Client: The target is a bacterial four helix bundle protein.

Target sequence: MGKLESYRDLEVWKVSMQLAREVYQSTEGMPKHELYGLTSQIRRASVSIPANIAEGYGRNYRKEYIQFLGIANGSLKELETLLLLAHDLDYIDDITNLMSLCESAGRLLNRLRQSLQRSTGSN

Starting minibinder sequence: QDKEDEELINTIKAIFKLMKKDLKEAEEAGDKAAKEIKADFKAMKKAVKAFLKNSGFDVDEVEKALQ

This is the structural model for those sequences.
């Protein structure tokens, strides 16, 4: 069971890394006055997702891992909101691919979180 | 190891290349955000290194990916 969860951890991490790559590429066209404003916030949110997954994965305790995955999920929701804002401001013309990657990362992240929470606690 | 591992390593290298470019531009502009970008880069590098090692990647492959 741990090996299977380890493989699933790698899958969600890989998708989150691809998402971060796409975010950096998609934000290159944003106005220079946003470079250290909205652009920076979007990019930081995107790298926070895989960073927290990796940080939690290195922890020895399930509860700590779940906590870091929660932080990653929060960063994912922040990223989605910021992408919608950037699109609404006409900074990014088409965010369809980015939002699809966010959905994929979110589904994988939720499946991983659910699998870790399925084991009964020590009551 | 196989094709999926190579693609993962290439994706990691691409992200770090983009983050390094971002940091360099902030430092040359004298922007105060450069400190935060540098901290994020170091944290991400540490996390990626640990994750790859715990996922069974060879130490040399990990170091190569972080170049």
């Amino acid at each position: 069971m741990g090996k299977l969860e380890s493989y699933r951890d790698l899958e969600v991490w890989k998708v989150s890394m691809q998402l971060a790559r796409e975010v950096y590429q998609s934000t290159e066209g944003m106005p220079k006055h946003e470079l250290y404003g909205l652009t920076s916030q979007i990019r930081r949110a995107s790298v926070s997702i895989p960073a927290n997954i990796a940080e939690g994965y290195g922890r020895n305790y399930r509860k700590e891992y779940i906590q870091f995955l929660g932080i990653a999920n929060g960063s994912l929701k922040e990223l989605e909101t910021l992408l919608l804002l950037a699109h609404d401001l006409d900074y990014i013309d088409d965010i369809t691919n980015l939002m699809s990657l966010c959905e994929s990362a979110g589904r994988l992240l939720n499946r991983l979180r659910q699998s870790l929470q399925r084991s009964t606690g020590s009551n | 190891q196989d094709k999926e591992d190579e693609e993962l390593i290439n994706t990691i290298k691409a992200i770090f290349k983009l983050m390094k470019k971002d940091l360099k531009e902030a430092e040359e502009a004298g922007d105060k955000a450069a400190k935060e970008i540098k901290a994020d880069f170091k944290a991400m590098k540490k996390a990626v290194k640990a994750f790859l090692k715990n996922s069974g990647f060879d130490v040399d492959e990990v170091e190569k990916a972080l170049q």

Where do they meet?

Consultant: Along a mostly helical face of the target, running from L10, W13 and Y57, past M17 and V47, to R43, R44 and the loop residue Y36. The first two helices of the 67-residue binder lie against it. All structures and outcomes here are computed, with no experimental confirmation.

Client: Is the binder's A26→Y variant predicted to strengthen or weaken binding?

Consultant: Neither; predicted binding stays about the same. In helix 1, A26 touches target Y36 and makes a backbone hydrogen bond to it. Tyrosine touches target L35 as well and hydrogen bonds to the L35 backbone instead, while binder A33 loses Y36. These changes may cancel out. The starting design remains the parent sequence, the best so far, on which each variant is built.

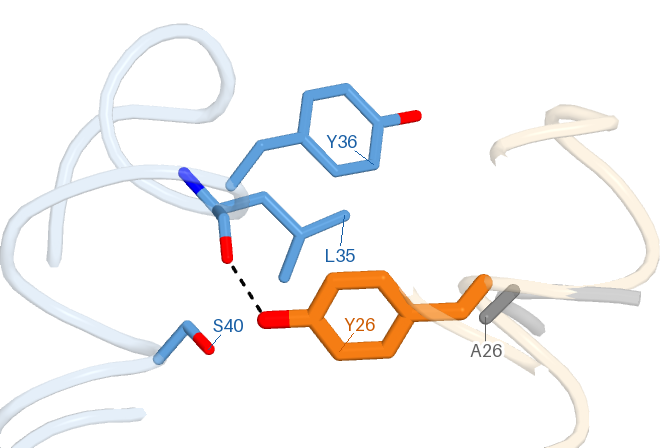
A26→Y near target L35, Y36 and S40, with the old side chain gray, the new one orange and target residues blue. Dashes in these pictures mark polar contacts in a single prediction; the discussion ignores those that don't recur across predictions.

Client: What is the expected affinity change for A14→L + D22→K + A33→S + I37→S?

Consultant: A decrease is expected. In the parent sequence, A14 meets target R21, D22 forms a salt bridge with target R43, and A33 and, faintly, I37 touch target Y36. The variant cannot be placed reliably. Lysine facing arginine could be repulsive, but no mutation is isolated.

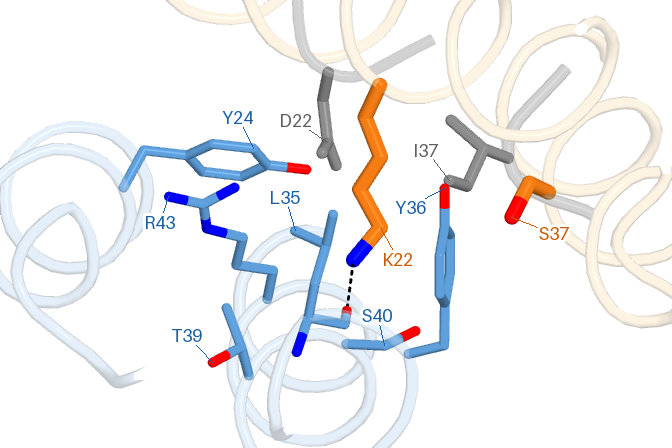
D22→K and I37→S, with target Y24, Y36, S40 and R43.

Client: Give a verdict on L8→E + E25→K + F51→Y: tighter, looser, or the same?

Consultant: Looser, by prediction. Binder L8 originally rests on target W13 and K14, E25 grazes target Y36, and F51, in helix 2, nestles among target L10, W13, A54 and Y57. Extra polarity might disturb these largely hydrophobic contacts, though the variant's position is too uncertain to tell.

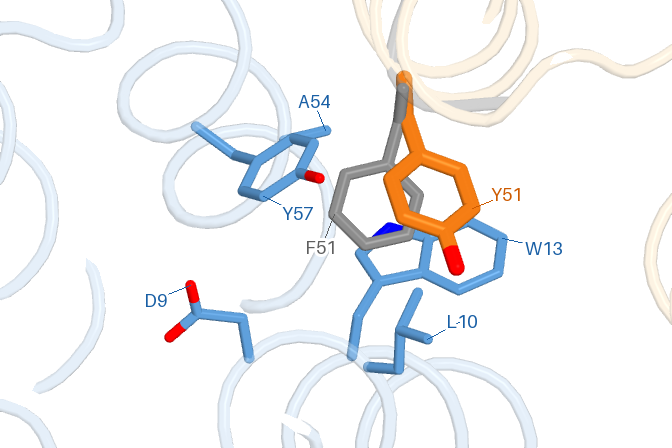
F51→Y among target L10, W13, A54 and Y57.

Client: Does E25→Q strengthen or weaken predicted binding?

Consultant: Neither, so it is not kept. Glutamate and glutamine both just brush target Y36, suggesting that the charge matters little here. Binder I12 gains contact with target M17, without evident benefit.

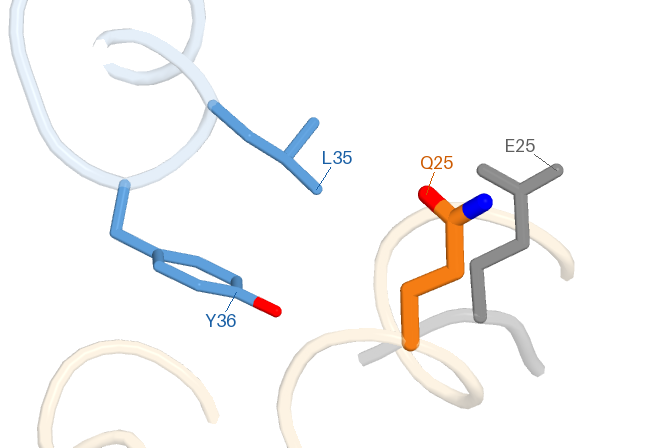
E25→Q beside target L35 and Y36.

Client: How should affinity change with M19→F + A29→E + S55→T?

Consultant: It is predicted to fall. Binder M19 lies against target Y24 and V47, while A29 and S55 only skim target Y36 and Y57, respectively. A rigid ring might fit less well than flexible methionine, but there is no dependable arrangement of the variant to show which mutation matters.

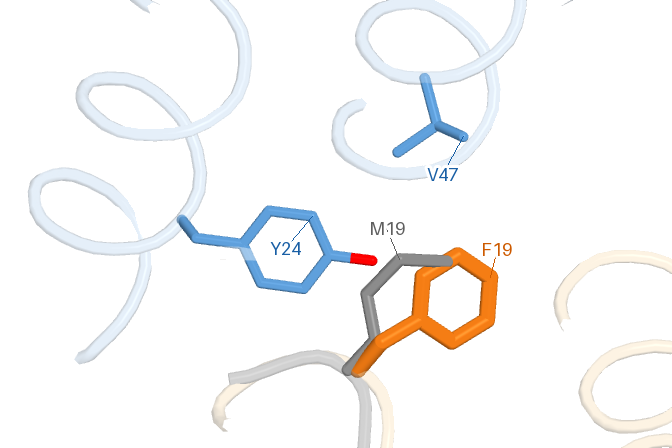
M19→F beside target Y24 and V47.

Client: Tighter, looser, or the same for S55→F?

Consultant: Tighter, as modelled. Serine in helix 2 hardly reaches target Y57, whereas phenylalanine sits against both Y57 and L10, plausibly covering hydrophobic surface that serine leaves open. Elsewhere, binder T11 gains packing and a hydrogen bond with target R21, and binder L52 meets target W13. F55 enters the parent sequence.

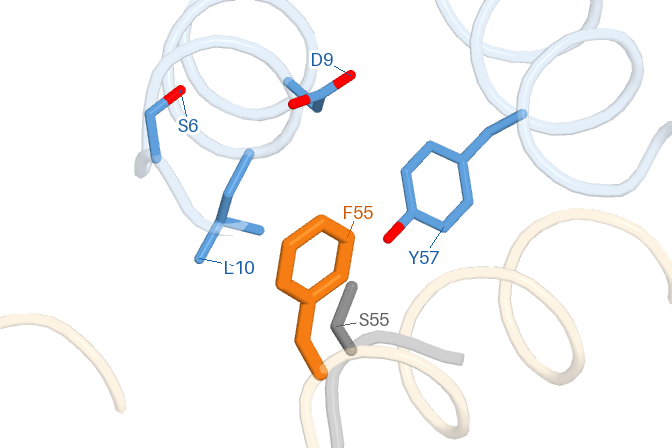
S55→F with target S6, D9, L10 and Y57.

Client: Would L52→F strengthen or weaken binding?

Consultant: It is predicted to weaken it, so L52 stays. Either side chain leans on target W13 from helix 2, and the contacts do not explain the difference.

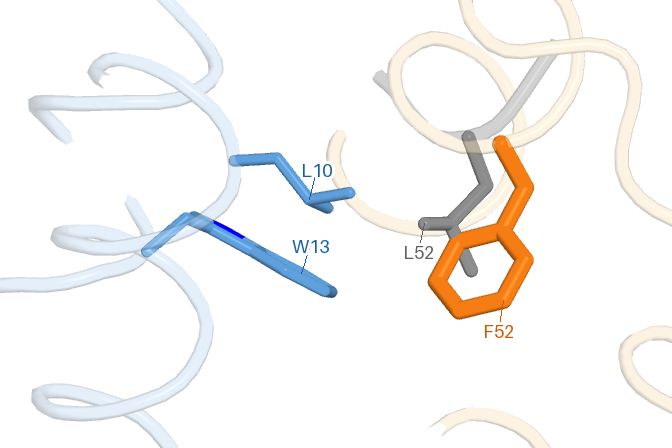
L52→F near target L10 and W13.

Client: What affinity change is expected from K3→E?

Consultant: None to speak of. Neither residue has a lasting target contact from this early point in helix 1, which may be why reversing the charge is tolerated. Binder A26 loses its packing against target Y36, and the parent sequence keeps K3.

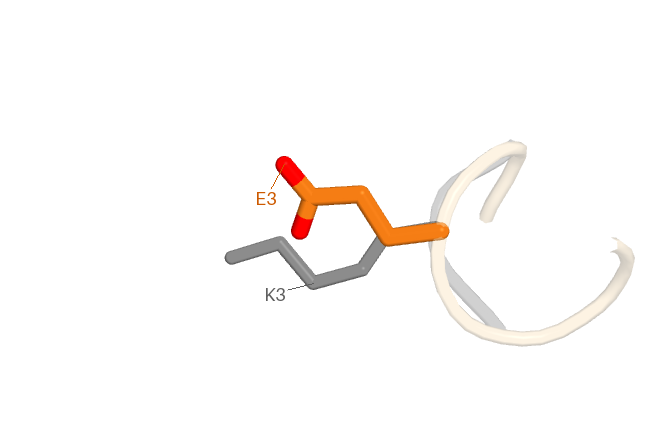
K3→E, with no target residue close enough to draw.

Client: What is the verdict on I15→V?

Consultant: Tighter predicted binding, and V15 is carried forward. Isoleucine in helix 1 contacts target M17 and R21. Valine keeps these and adds target A20, despite being a carbon smaller. A compact hydrophobic side chain may let the helices settle more closely together.

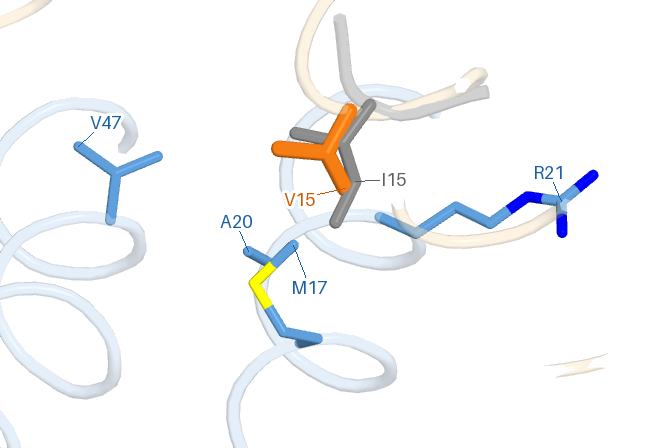
I15→V with target M17, A20, R21 and V47.

Client: Is I12→L + V15→D + L52→W + N54→M predicted to strengthen or weaken binding?

Consultant: Predicted to weaken it greatly. In the parent sequence, I12 touches target W13 and M17, V15 sits by target M17, A20 and R21, L52 meets target W13, and N54 meets target Y57. No trustworthy placement emerges for the variant. Burying aspartate's charge is a plausible cost, though the other mutations may contribute.

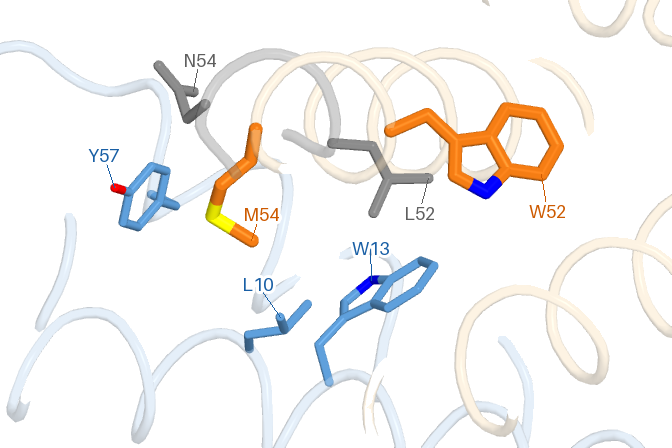
N54→M and L52→W laid onto the earlier design's pose, with target L10, W13 and Y57.

Client: What is the expected affinity change for D31→H + A33→L + A43→R?

Consultant: An increase is expected, and all three join the parent sequence. In the binder's loop, histidine touches target Y36 as aspartate does. Neither alanine, both in helix 2, has a steady contact beforehand. Now L33 reaches target Y36, and binder R43 forms a hydrogen bond with target N52 and a salt bridge with target E55. The longer side chains seem to span gaps with suitable chemistry, but their contributions cannot be separated.

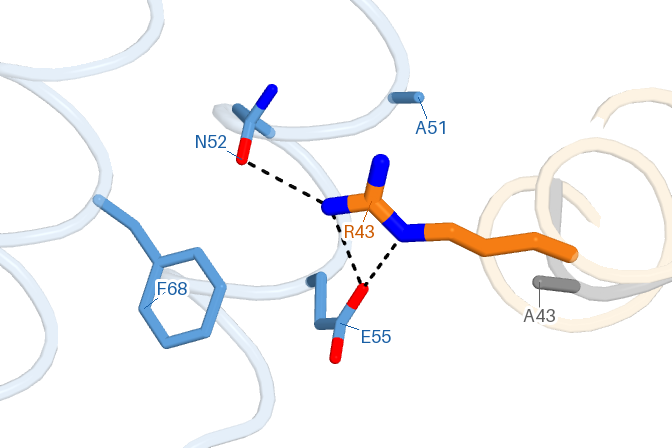
A43→R with target A51, N52, E55 and F68.

Client: Tighter, looser, or the same for V15→W + E25→M + A26→F + R43→N?

Consultant: Far looser, by prediction. W15 adds target V47 to valine's contacts, and F26 stays on target Y36. M25 keeps target L35 but drops the backbone hydrogen bond to Y36, and N43 gives up target N52 and E55. Binder D22 gains target Y24, but T11 loses packing with target M17 and R21, and L33 leaves Y36. Tryptophan may wedge the helices apart, and the lost salt bridge may add to the cost.

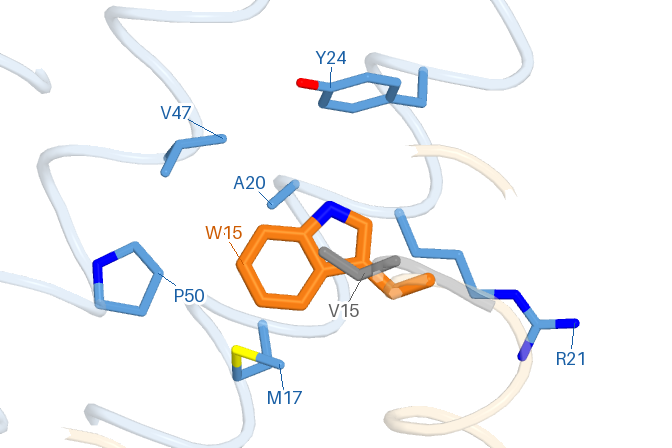
V15→W among target M17, A20, R21 and V47.

Client: Does E4→D + T11→N + F55→V strengthen or weaken binding?

Consultant: The prediction is weaker binding. Shortening binder E4 removes its salt bridge with target K14. N11 retains threonine's hydrogen bond and packing with target R21 but loses M17. V55 holds target Y57 while losing S6 and L10. Any of these losses could matter.

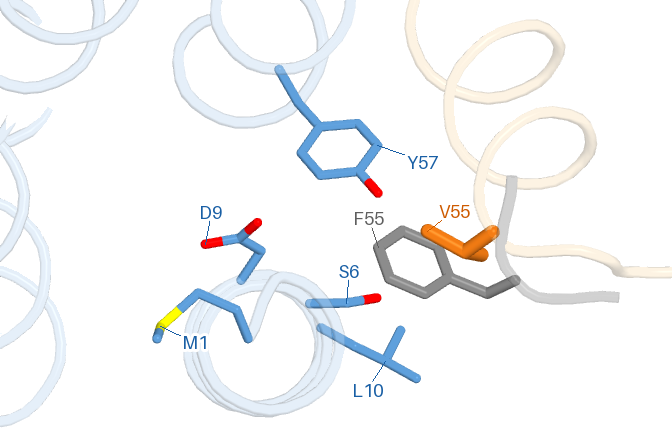
F55→V with target S6, L10 and Y57.

Client: How is affinity expected to change with L18→G + E25→A + I37→L + D60→N?

Consultant: It is expected to rise, and this variant becomes the parent sequence. L37 lies against target R44, where isoleucine has no stable contact. G18 largely relinquishes target Y24, and A25 loses target L35 but keeps the backbone hydrogen bond to Y36. Position 60, in helix 3, stays off the interface. Binder R43 also gains target A51, and binder M44 gains target V47. Better seating of helix 2 may outweigh the losses, though no single mutation can take the credit.

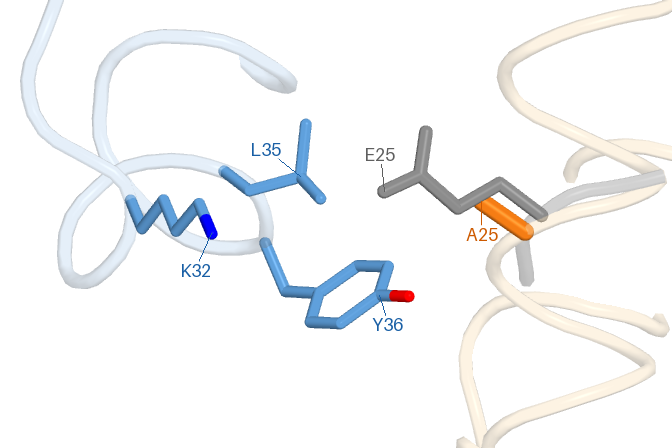
E25→A near target K32, L35 and Y36.

Client: Your verdict on I12→F + H31→D + L37→D?

Consultant: Looser, as computed. F12 keeps target W13 but loses M17, and D31 still touches target Y36, which binder L33 leaves. D37 trades leucine's packing for a salt bridge with target R44, while binder E36 and D40 lose theirs. The added acid may merely compete with its neighbours for that arginine.

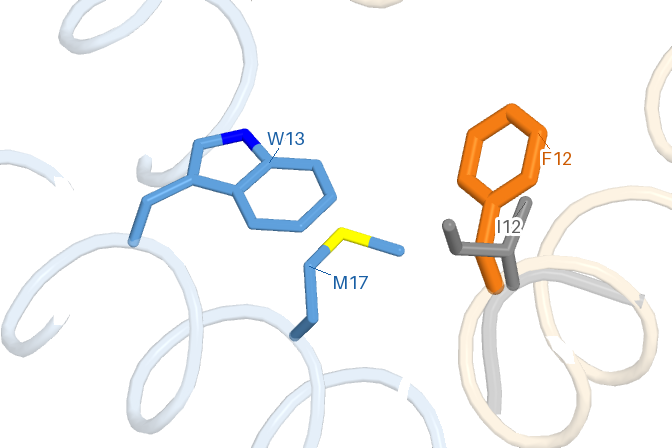
I12→F beside target W13 and M17.

Client: Should V15→Y + D22→E + H31→F + D40→E strengthen or weaken binding?

Consultant: It is predicted to weaken it sharply. Y15 exchanges target R21 for V47. E22 moves its salt bridge from target R43 to R44, and also touches and hydrogen bonds to target Y24. F31 stays on target Y36, while E40 keeps its bridge and adds packing with target R44 and V47. However, binder E36 loses its bridge, binder R43 loses target A51, and M44 loses target V47. Bulk at position 15 is again a suspect, although never on its own.

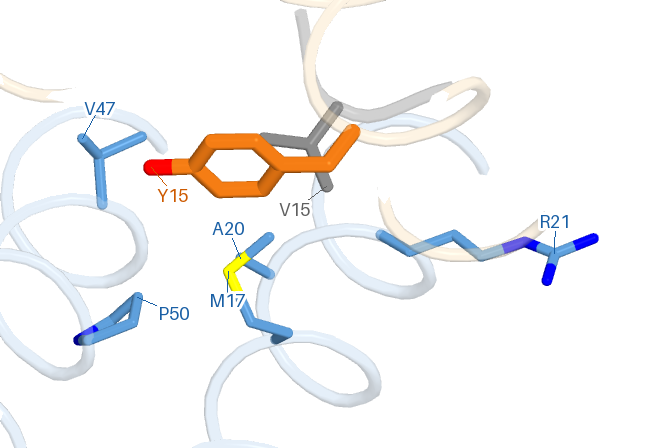
V15→Y among target M17, A20, R21 and V47.

Client: What affinity change is expected for L8→E alone?

Consultant: Essentially none is predicted, so L8 stays. Glutamate lies against target W13 and K14 as leucine does, perhaps using the hydrocarbon part of its side chain. That hints that the earlier loss with L8→E + E25→K + F51→Y involves the other mutations, although the parent sequence differs.

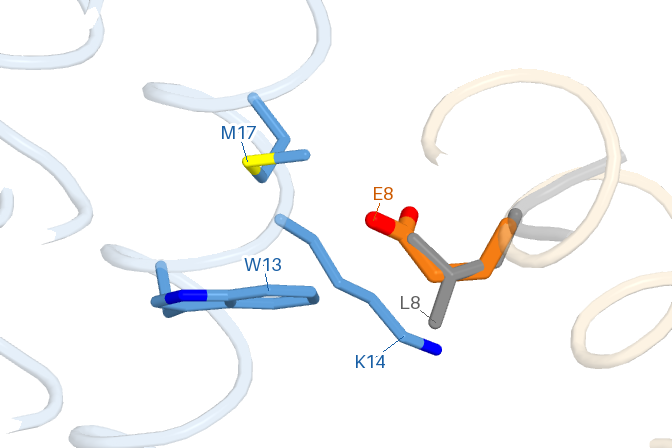
L8→E with target W13, K14 and M17.

Client: And F55→D: tighter, looser, or the same?

Consultant: Looser, in the prediction. Phenylalanine covers target S6, L10 and Y57, while aspartate scarcely reaches L10. A short, charged group seems poorly suited to this patch, and the results with serine, threonine and valine are also consistent with a preference for a large hydrophobic group.

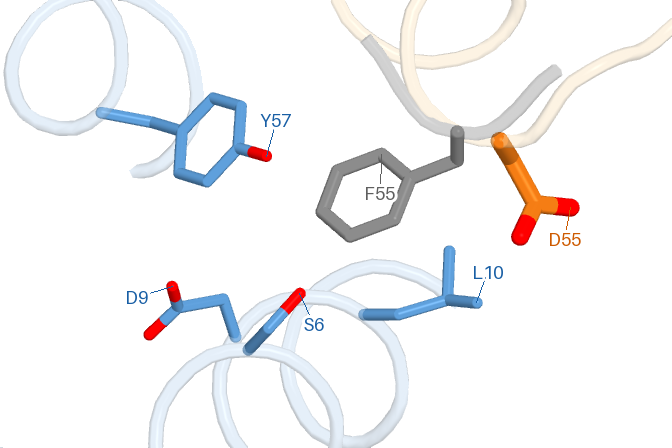
F55→D with target S6, D9, L10 and Y57.

Client: Is A29→Q + E36→R + R43→Q + F51→W predicted to strengthen or weaken binding?

Consultant: Predicted to weaken it. Q29 turns a glancing contact with target Y36 into packing and a hydrogen bond, and W51 adds target D9 and I53 to phenylalanine's partners. But R36 puts positive charge beside target R44 in place of a salt bridge, and Q43 loses the bonds to target N52 and E55. Binder D40, M44 and L52 also lose target R44, V47 and W13, respectively. Disrupted charge pairing may outweigh the added contact.

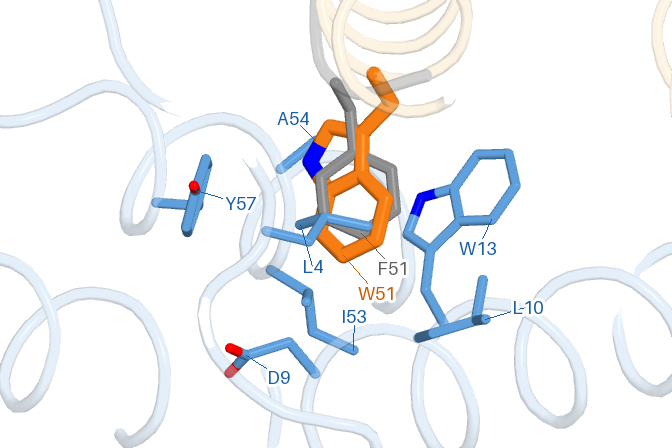
F51→W among target D9, L10, W13, I53, A54 and Y57.

Client: Which design comes out best overall?

Consultant: The one carrying I15→V + L18→G + E25→A + D31→H + A33→L + I37→L + A43→R + S55→F + D60→N. Its predicted binding is far better than the starting design's, and its interface is modelled with confidence.

Final sequence: QDKEDEELINTIKAVFKGMKKDLKAAEEAGHKLAKELKADFKRMKKAVKAFLKNFGFDVNEVEKALQ

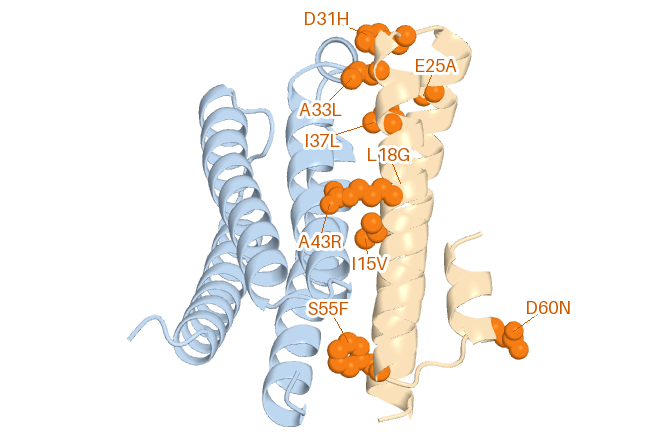
The final complex, with the target pale blue, the binder pale orange and side chains that differ from the start as orange spheres.

Client: What does this target want from a binder?

Consultant: The predictions favor hydrophobic cover over target L10, W13, M17, V47 and Y57, supplied by binder I12, V15, M19, M44, V48, F51, L52 and F55. Single mutations give the clearest preferences: a large hydrophobic ring at 55, compact valine at 15, and leucine over phenylalanine at 52.

Around that core they favor complementary charges, with binder D22 facing target R43, binder E36 and D40 facing target R44, and binder R43 reaching target N52 and E55. Binder T11 hydrogen bonds to target R21, and leucines at 33 and 37 meet target Y36 and R44. These lessons rest on contacts and combined mutations, so they are less certain.

The predictions argue against small or charged residues at binder position 55 and, more tentatively, against charge or large rings at 15, positive charge at 22 or 36, another acid at 37, and a shorter neutral residue at 43.